# Side-chain replacements in a minibinder against a Tahibacter peptidase-family protein

This site posed a mixed chemical problem: valines, leucines and isoleucines lay among arginines and exposed backbone. A binder had to cover greasy surface while leaving polar groups with partners or access to water. The target was an SOS response-associated peptidase family protein from Tahibacter, possibly a single domain of it.

Target sequence: MYVLSAMDSFWIDPPPANDPTRTVRLWDAVIAHLQPASRRVVRPLRRARILVRTMTDVDIVPAVWGLVPSWAAAGERREVAARHGLLDAEMVPGSSVTGELWAADQPPRRCLIPATGWTATGSFSVLSFQPETAPVTFAGLCNLVVVNGKAVITFGVFYRTKSVDPYNGTRVPVVVRLEDRARWLRCSPGEARGMLRSPNMRVVANAVRTAGTGDEAFYGPGYVDTELAS

Starting 82-residue binder: MTEKERLKAKGRELLRLYIEARAGGASEAYLNEIAWSISVLLVRINFIDRGDNDDSDDDIQAALNGKMDPRLTVEQYQRKLR

Predicted structure:
Amino acid sequence: MYVLSAMDSFWIDPPPANDPTRTVRLWDAVIAHLQPASRRVVRPLRRARILVRTMTDVDIVPAVWGLVPSWAAAGERREVAARHGLLDAEMVPGSSVTGELWAADQPPRRCLIPATGWTATGSFSVLSFQPETAPVTFAGLCNLVVVNGKAVITFGVFYRTKSVDPYNGTRVPVVVRLEDRARWLRCSPGEARGMLRSPNMRVVANAVRTAGTGDEAFYGPGYVDTELAS
Amino acid sequence: MTEKERLKAKGRELLRLYIEARAGGASEAYLNEIAWSISVLLVRINFIDRGDNDDSDDDIQAALNGKMDPRLTVEQYQRKLR
Repeated sequence: MYVLSAMDSFWIDPPPANDPTRTVRLWDAVIAHLQPASRRVVRPLRRARILVRTMTDVDIVPAVWGLVPSWAAAGERREVAARHGLLDAEMVPGSSVTGELWAADQPPRRCLIPATGWTATGSFSVLSFQPETAPVTFAGLCNLVVVNGKAVITFGVFYRTKSVDPYNGTRVPVVVRLEDRARWLRCSPGEARGMLRSPNMRVVANAVRTAGTGDEAFYGPGYVDTELAS
Repeated sequence: MTEKERLKAKGRELLRLYIEARAGGASEAYLNEIAWSISVLLVRINFIDRGDNDDSDDDIQAALNGKMDPRLTVEQYQRKLR
């Protein structure tokens, strides 16, 4: 199997009338903010609303998709953020940005990124992914960057590589289940690393295009079953 | 009370806590937690007035050139939160 595609956009839809997130305080604020009637698509280096923990609460905050790593505290490297929207959940020290981030003296803070679906682009296709139970929250890391009185939060999304058809793999975002969201934001770093290994979920994947940037699907409907673990 | 006013009041309480903790010799980690919380509120306050579509490219440029010490936001926002 060849790893050919990675997430390059995600979106949040307005909630359906019977959305169970009405009973979850964290989700209600995101839903209310997205009440305008159209899908909101997020691309690299654009803003999304993410969930972060503070001393007093879990807050929803605008943040830029493109993590600035802690070692970039030297820290004028403009290209760093553009390249660090996706974080390898395998966290191999010395071989990935994720491994270096987690080993740092001041590691980035955990966050959750709400989404209803995403797109992954590769050499042969653009694949659209729709979780069976949506909306979901991705596992992420975020940092604060300050310059001349302006504060900006940046984030990256954890991924694992999964098979999407017999010939291709894709980098699939790691989803944190509703019952695990508080623990993900609050637990120790070692516990958080364990959580990145566990969850799978059922995802419907469809090929949107077969070559180039067109909108037609020519591989036919694809299905990726990423079983829920835990 | 508006949402903005509520967030500013919460920010003033956290700022007072930060000042007292720093004067009392609190650990760097504890000060960073307070400063992070203040910074999150300040980002939220700033976006109440701006809307979703303005100056994201300016924010990206700031992020590429900035520093990662959240305590800098406390110093810069002290006047704004009073």

Nobody measured binding here; all structures and outcomes came from computational prediction. Each round made two replacements in the incumbent, the best binder so far, and was judged against it.

## Round 1: p.Tyr30Trp + p.Val40Ile

Predicted affinity was essentially unchanged, so the starting design stayed. In the binder's second helix, Trp30 lay against target Met55 as tyrosine had. Ile40 kept target Val52, Thr54 and Asp59 while trading Val61 for Ile153. Both replacements apparently preserved the existing hydrophobic fit.

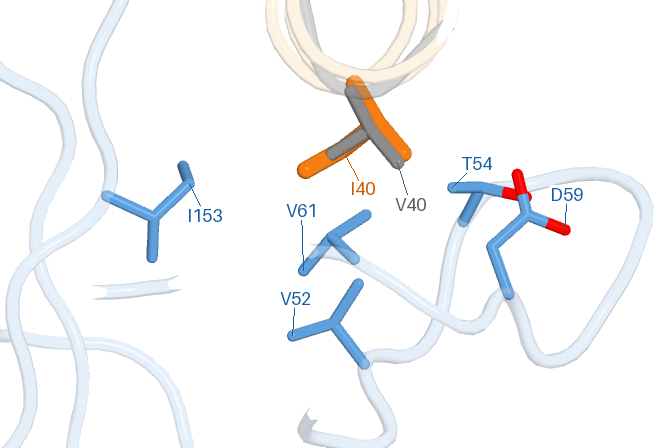
Binder p.Val40Ile (old side chain gray, new orange) among target Val52, Thr54, Asp59, Val61 and Ile153 (blue). These views use one predicted model apiece and draw its polar contacts as dashes; some don't hold up in repeat predictions, and the text doesn't count them.

## Round 2: p.Ala62Ile + p.Thr73Tyr

This pair came out level in the prediction and was not kept. In the third helix, Ala62 had only grazed the target, whereas isoleucine rested against target Val147, Lys150, Ala151 and Val152. Loop residue Tyr73 added target Ala151 to threonine's Val146 contact. Losing the salt bridge from binder Asp59 to target Lys150 may have offset these gains.

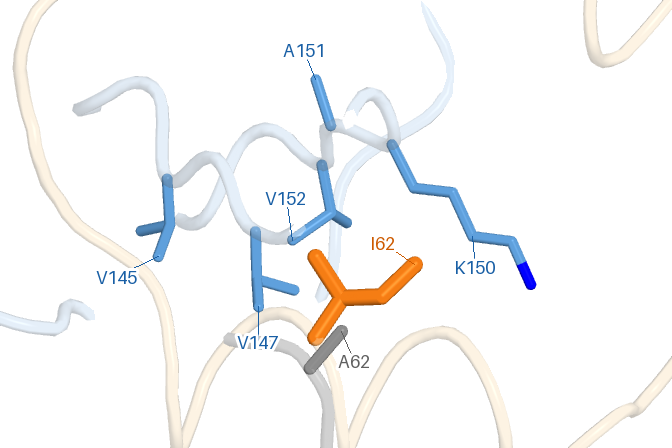
Binder p.Ala62Ile beside target Val147, Lys150, Ala151 and Val152.

## Round 3: p.Val40Tyr + p.Asp52Trp

Predicted affinity was lower, and the incumbent stood. Tyr40 lost valine's contacts with target Thr54 and Asp59, while neighbouring binder Trp36 lost its hydrogen bond to the target Arg53 backbone, perhaps through crowding. In the binder's loop, Trp52 lay against target Arg40 and Arg49 but could not reproduce aspartate's salt bridges to them. Either replacement could have been responsible.

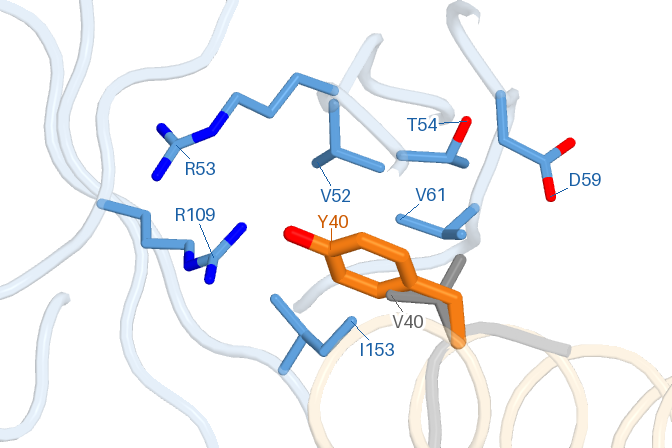
Binder p.Val40Tyr with target Val52, Arg53, Thr54, Asp59, Val61 and Ile153.

## Round 4: p.Leu17Phe + p.Ser37Leu

These replacements were predicted to be harmless but were not adopted. First-helix Leu17 had brushed target Met55; phenylalanine made no lasting contact. Leu37 covered target Thr54 and Met55, giving up serine's hydrogen bond to the Met55 backbone. Binder Tyr30, Glu33 and Ile34 all left Met55, so the new packing seemed merely to substitute for the old.

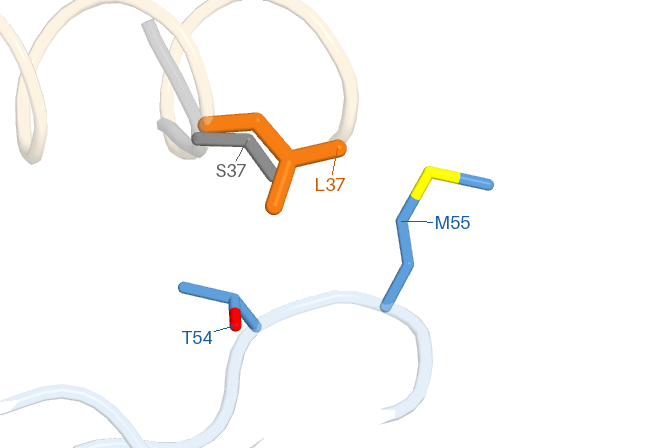
Binder p.Ser37Leu next to target Thr54 and Met55.

## Round 5: p.Trp36Ile + p.Gln76Tyr

The variant came out behind in the prediction and was dropped. Binder Trp36 had spanned target Val52, Arg109, Cys142, Leu144 and Ile153 and hydrogen-bonded to the Arg53 backbone. Isoleucine, smaller and without a side-chain donor, retained only Arg109. Fourth-helix Tyr76 preserved glutamine's interactions with target Gly149, making the missing indole the likelier cause.

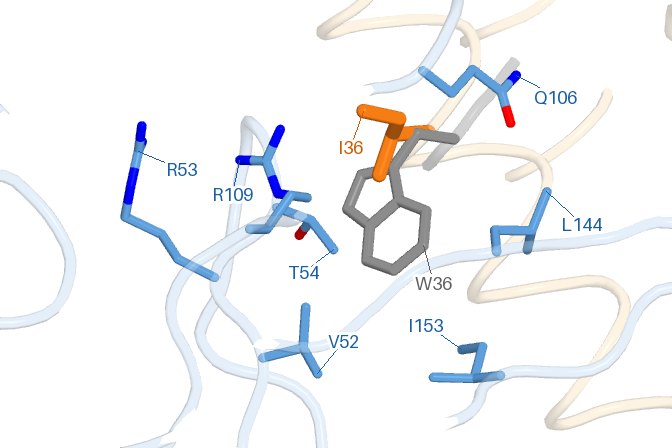
Binder p.Trp36Ile with target Val52, Arg53, Arg109, Leu144 and Ile153.

## Round 6: p.Ser39Asn + p.Asn46Arg

Predicted affinity was higher, and this design became the incumbent. Both positions lay on the second helix. Asn39 touched target Leu144, as serine had. Asn46 had lacked a stable partner, but arginine reached target Lys150 and hydrogen-bonded to the Ala151 backbone. That extra reach plausibly helped, although neither replacement was tested alone.

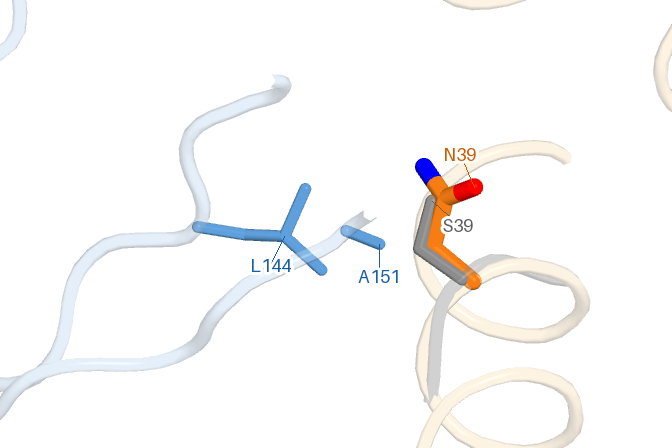
Binder p.Ser39Asn near target Leu144 and Ala151.

## Round 7: p.Val43Lys + p.Ile60Leu

The prediction put this pair behind, so it was discarded. Binder Val43 had nestled among target Val61, Pro62, Ala151 and Ile153. Lysine hydrogen-bonded to the Ala151 backbone but lost Val61 and brought charge into a nonpolar patch, probably at a desolvation cost. Third-helix Leu60 also shifted, touching target Leu45 where isoleucine had touched Val64.

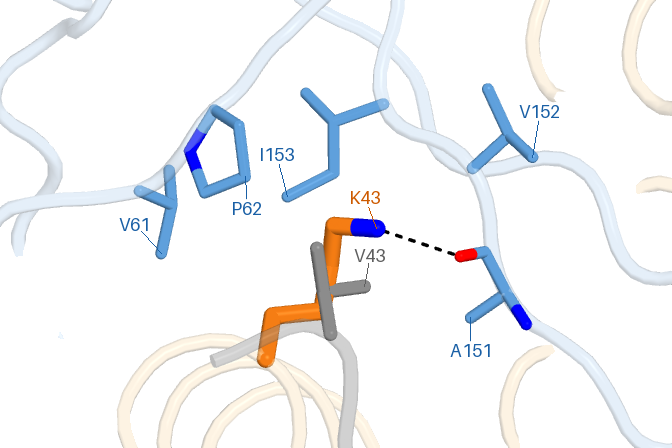
Binder p.Val43Lys among target Val61, Pro62, Ala151 and Ile153.

## Round 8: p.Val43Ala + p.Asn65Gln

Predicted affinity was far lower, and the incumbent remained. Of valine's hydrophobic contacts, Ala43 retained just a glancing touch on target Pro62. Binder position 65 stayed peripheral, skimming target Arg77 with either amide. An underfilled patch around position 43 was the more plausible explanation.

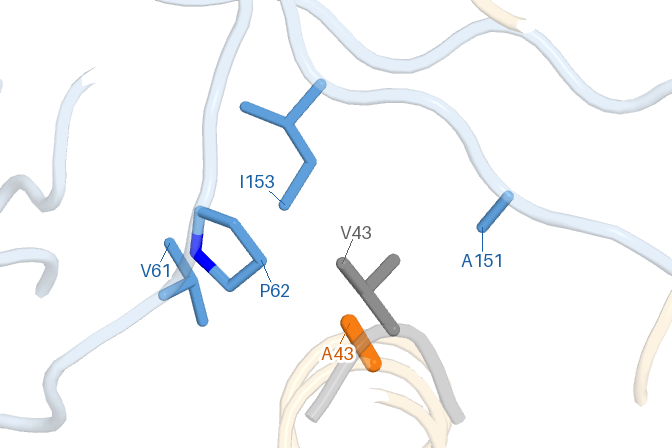
Binder p.Val43Ala facing target Val61, Pro62, Ala151 and Ile153.

## Round 9: p.Glu33Asn + p.Asn39Glu

Nothing much changed in the prediction, and neither replacement was retained. Binder Asn33 still met target Met55 and exchanged glutamate's salt bridge with Arg109 for a hydrogen bond. Glu39 kept asparagine's contact with target Leu144. Both positions seemed to accept charged or neutral polar groups.

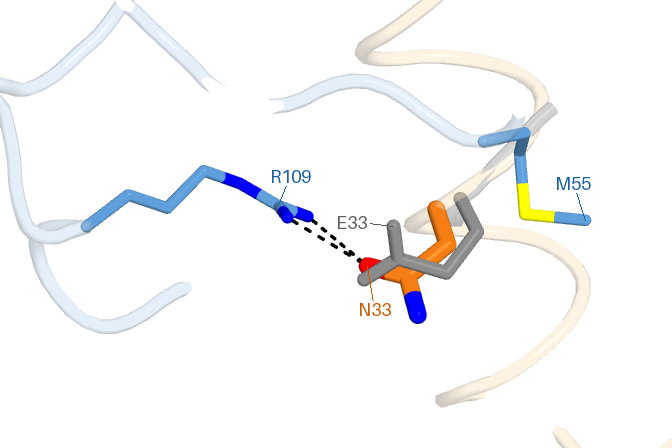
Binder p.Glu33Asn beside target Met55 and Arg109.

## Round 10: p.Val43Ala + p.Phe47Leu

Together these were predicted to be harmful and were rejected. Binder Ala43 held only target Val61, losing Pro62, Ala151 and Ile153. One helical turn along, Leu47 kept phenylalanine's contact with target Pro62 but swapped Arg47 for Arg49. The recurring loss with alanine implicated position 43, though the contacts did not explain why this drop was smaller.

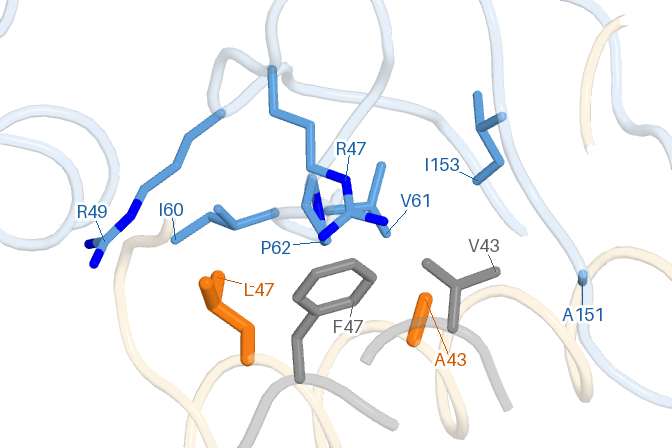
Binder p.Val43Ala + p.Phe47Leu with target Arg47, Arg49, Val61, Pro62, Ala151 and Ile153.

## Round 11: p.Trp36Lys + p.Val43Tyr

This design came out far behind in the prediction and went no further. Binder Lys36 lost tryptophan's broad packing and backbone hydrogen bond, and only skirted target Gln106, Pro107, Leu144 and the like-charged Arg109. Tyr43 hydrogen-bonded to the target Pro62 backbone but lost Val61. With both hydrophobic footholds altered, the blame could not be divided.

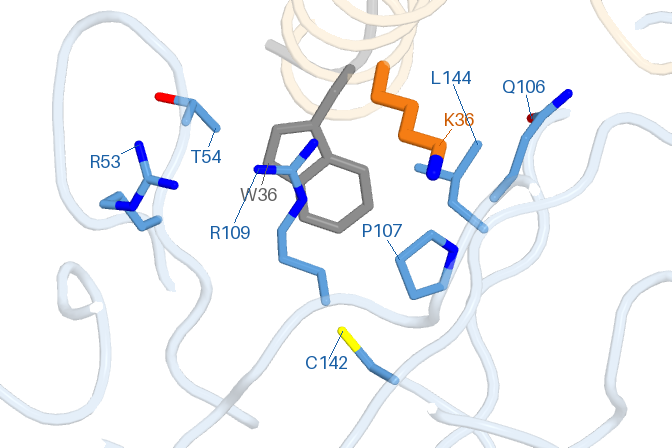
Binder p.Trp36Lys near target Arg53, Gln106, Pro107, Arg109 and Leu144.

## Round 12: p.Phe47His + p.Asp69Glu

The pair was predicted to be helpful and became the new incumbent. In the loop before the fourth helix, Glu69 kept aspartate's backbone-to-backbone hydrogen bond with target Val146. The longer side chain also leaned on Val146, and a hydrogen bond formed to the target Gly149 backbone.

Binder His47 kept target Pro62 but released target Arg47, which gained a salt bridge with binder Asp54. Either change might have driven the improvement, which came despite binder Arg46 losing its hydrogen bond and sitting near positive target residues.

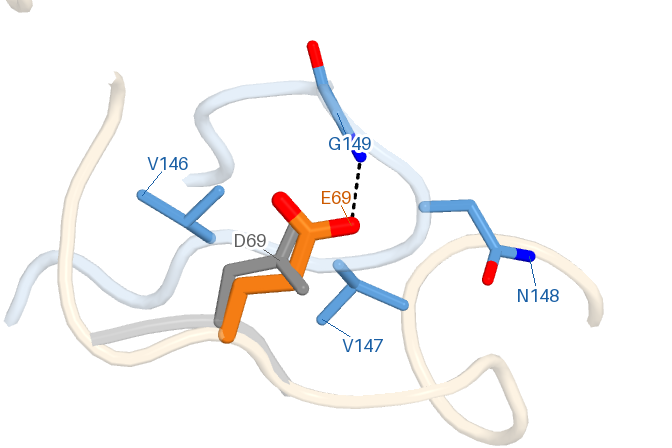
Binder p.Asp69Glu along target Val146, Val147, Asn148 and Gly149.

## Round 13: p.Lys10Arg + p.Lys67Arg

Predicted affinity held steady, leaving the incumbent in place. First-helix Arg10 exchanged lysine's hydrogen bond to target Thr56 for a salt bridge with target Asp59. Loop residue 67 bonded to target Asn148 through its own backbone before and after, which probably made its side chain unimportant.

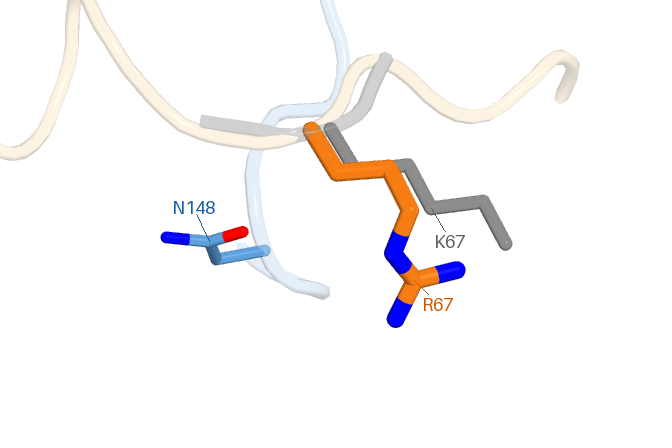
Binder p.Lys67Arg next to target Asn148.

## Round 14: p.Lys10Val + p.Ile34Leu

The model predicted no real difference, and the pair was set aside. Binder Val10 could not make lysine's hydrogen bond to target Thr56, while Leu34 met target Met55 just as isoleucine had. The Thr56 bond therefore looked dispensable, perhaps because water competed for it.

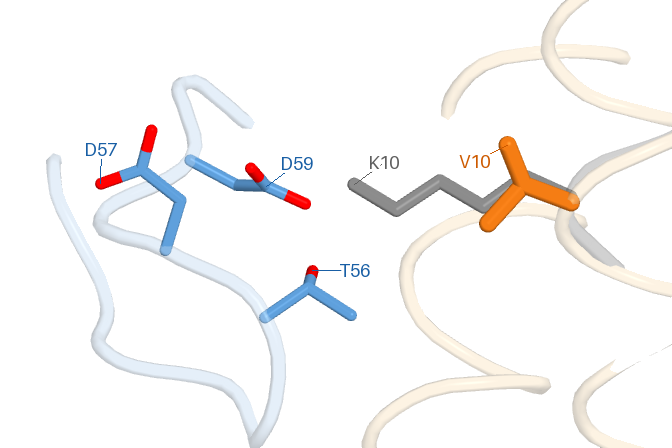
Binder p.Lys10Val opposite target Thr56, Asp57 and Asp59.

## Round 15: p.Asn65Gln + p.Met68Phe

This variant tied with the incumbent in the prediction and did not displace it. Loop residue Phe68 kept methionine's contact with target Val145 and traded Arg77 for Val68, Ala72, Ala73 and Val147; the contacts did not reveal why that brought no gain. Binder Gln65 lost asparagine's faint contacts. Its apparent harmlessness pointed further toward Ala43 as the problem in round 8.

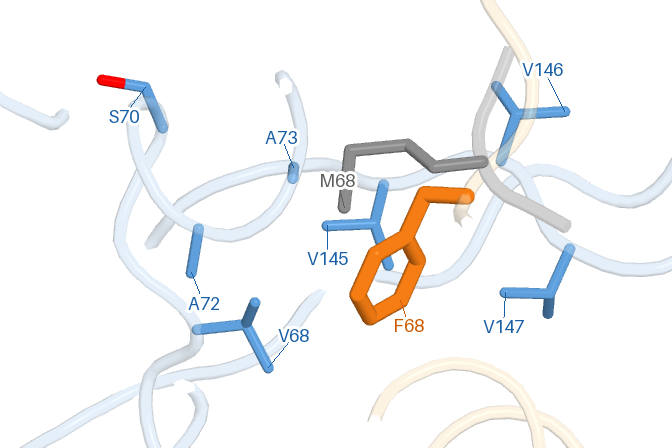
Binder p.Met68Phe among target Val68, Ala72, Ala73, Val145 and Val147.

## Round 16: p.Ser37Leu + p.Glu69Asn

Here predicted affinity was lower, and the incumbent was retained. Binder Leu37 again exchanged serine's hydrogen bond for packing on target Met55. The shorter Asn69 kept the backbone pairing with target Val146 but lost glutamate's packing there and its bond to Gly149. Since Leu37 had been tolerated in round 4, albeit in another background, suspicion fell on Asn69.

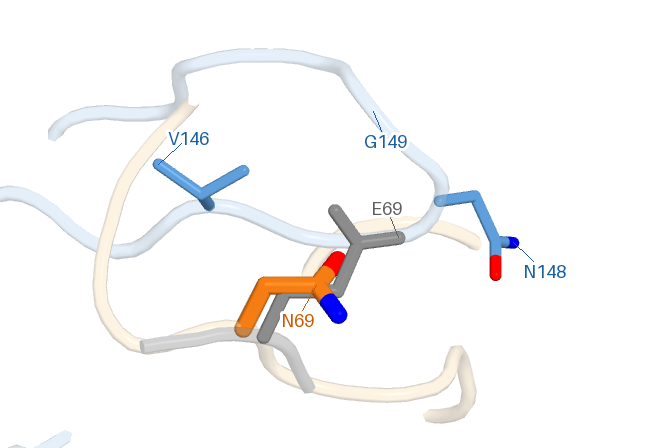
Binder p.Glu69Asn beside target Val146, Asn148 and Gly149.

## Round 17: p.His47Phe + p.Leu64Tyr

The prediction was neutral, so neither replacement was carried forward. Binder Phe47 regained target Arg47, whose salt bridge to binder Asp54 disappeared. Third-helix Tyr64 extended beyond leucine's contacts with target Arg77 and Arg78 to Leu45, Val64, Val68 and Ala81, and hydrogen-bonded to the Gly66 backbone. Both replacements may have been harmless, or their effects may have cancelled.

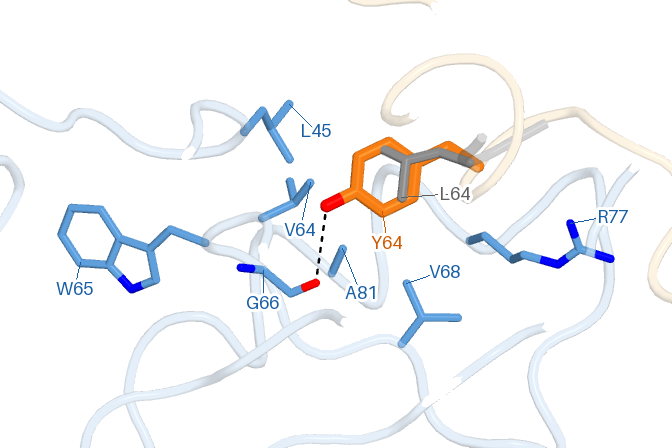
Binder p.Leu64Tyr with target Leu45, Val64, Gly66, Val68, Arg77 and Ala81.

## The final design and what this target wanted

The overall best came from round 12 and carried p.Ser39Asn + p.Asn46Arg + p.Phe47His + p.Asp69Glu. It came out far ahead of the start in the prediction, with a confidently modelled interface.

Final binder: MTEKERLKAKGRELLRLYIEARAGGASEAYLNEIAWSINVLLVRIRHIDRGDNDDSDDDIQAALNGKMEPRLTVEQYQRKLR

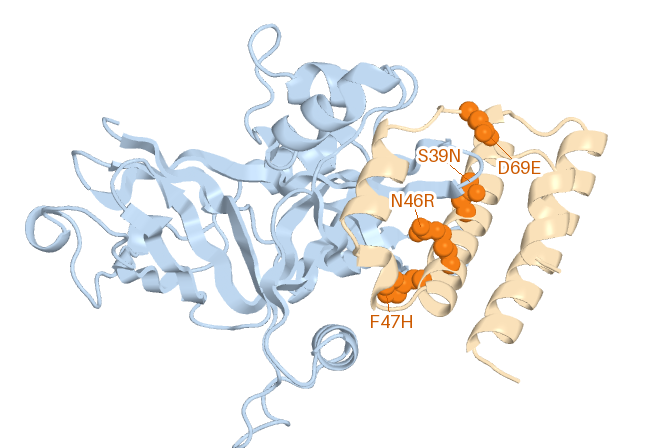
The final complex, with the target pale blue, the binder pale orange and side chains differing from the start as orange spheres.

The predictions favored a second helix anchored by Trp36, whose indole combined broad packing with a hydrogen bond to target backbone, and by Val43, which fitted the nonpolar patch at target Val61, Pro62, Ala151 and Ile153. Between them, binder position 40 suited valine or isoleucine.

Around that core, the predictions favored long polar side chains able to reach the target's Val146 to Ala151 stretch: binder Glu69 and, less certainly, Arg46. Asn39 and His47 accompanied the gains without demonstrated benefits of their own. Binder positions 10, 33, 65 and 67 appeared permissive, and extra bulk at 62, 64 or 68 brought no net advantage.

The choices to avoid, always inferred from paired replacements, were isoleucine or lysine at binder position 36, alanine, lysine or tyrosine at 43, asparagine at 69, and the combination of Tyr40 with Trp52, which sacrificed salt bridges to the target's arginines.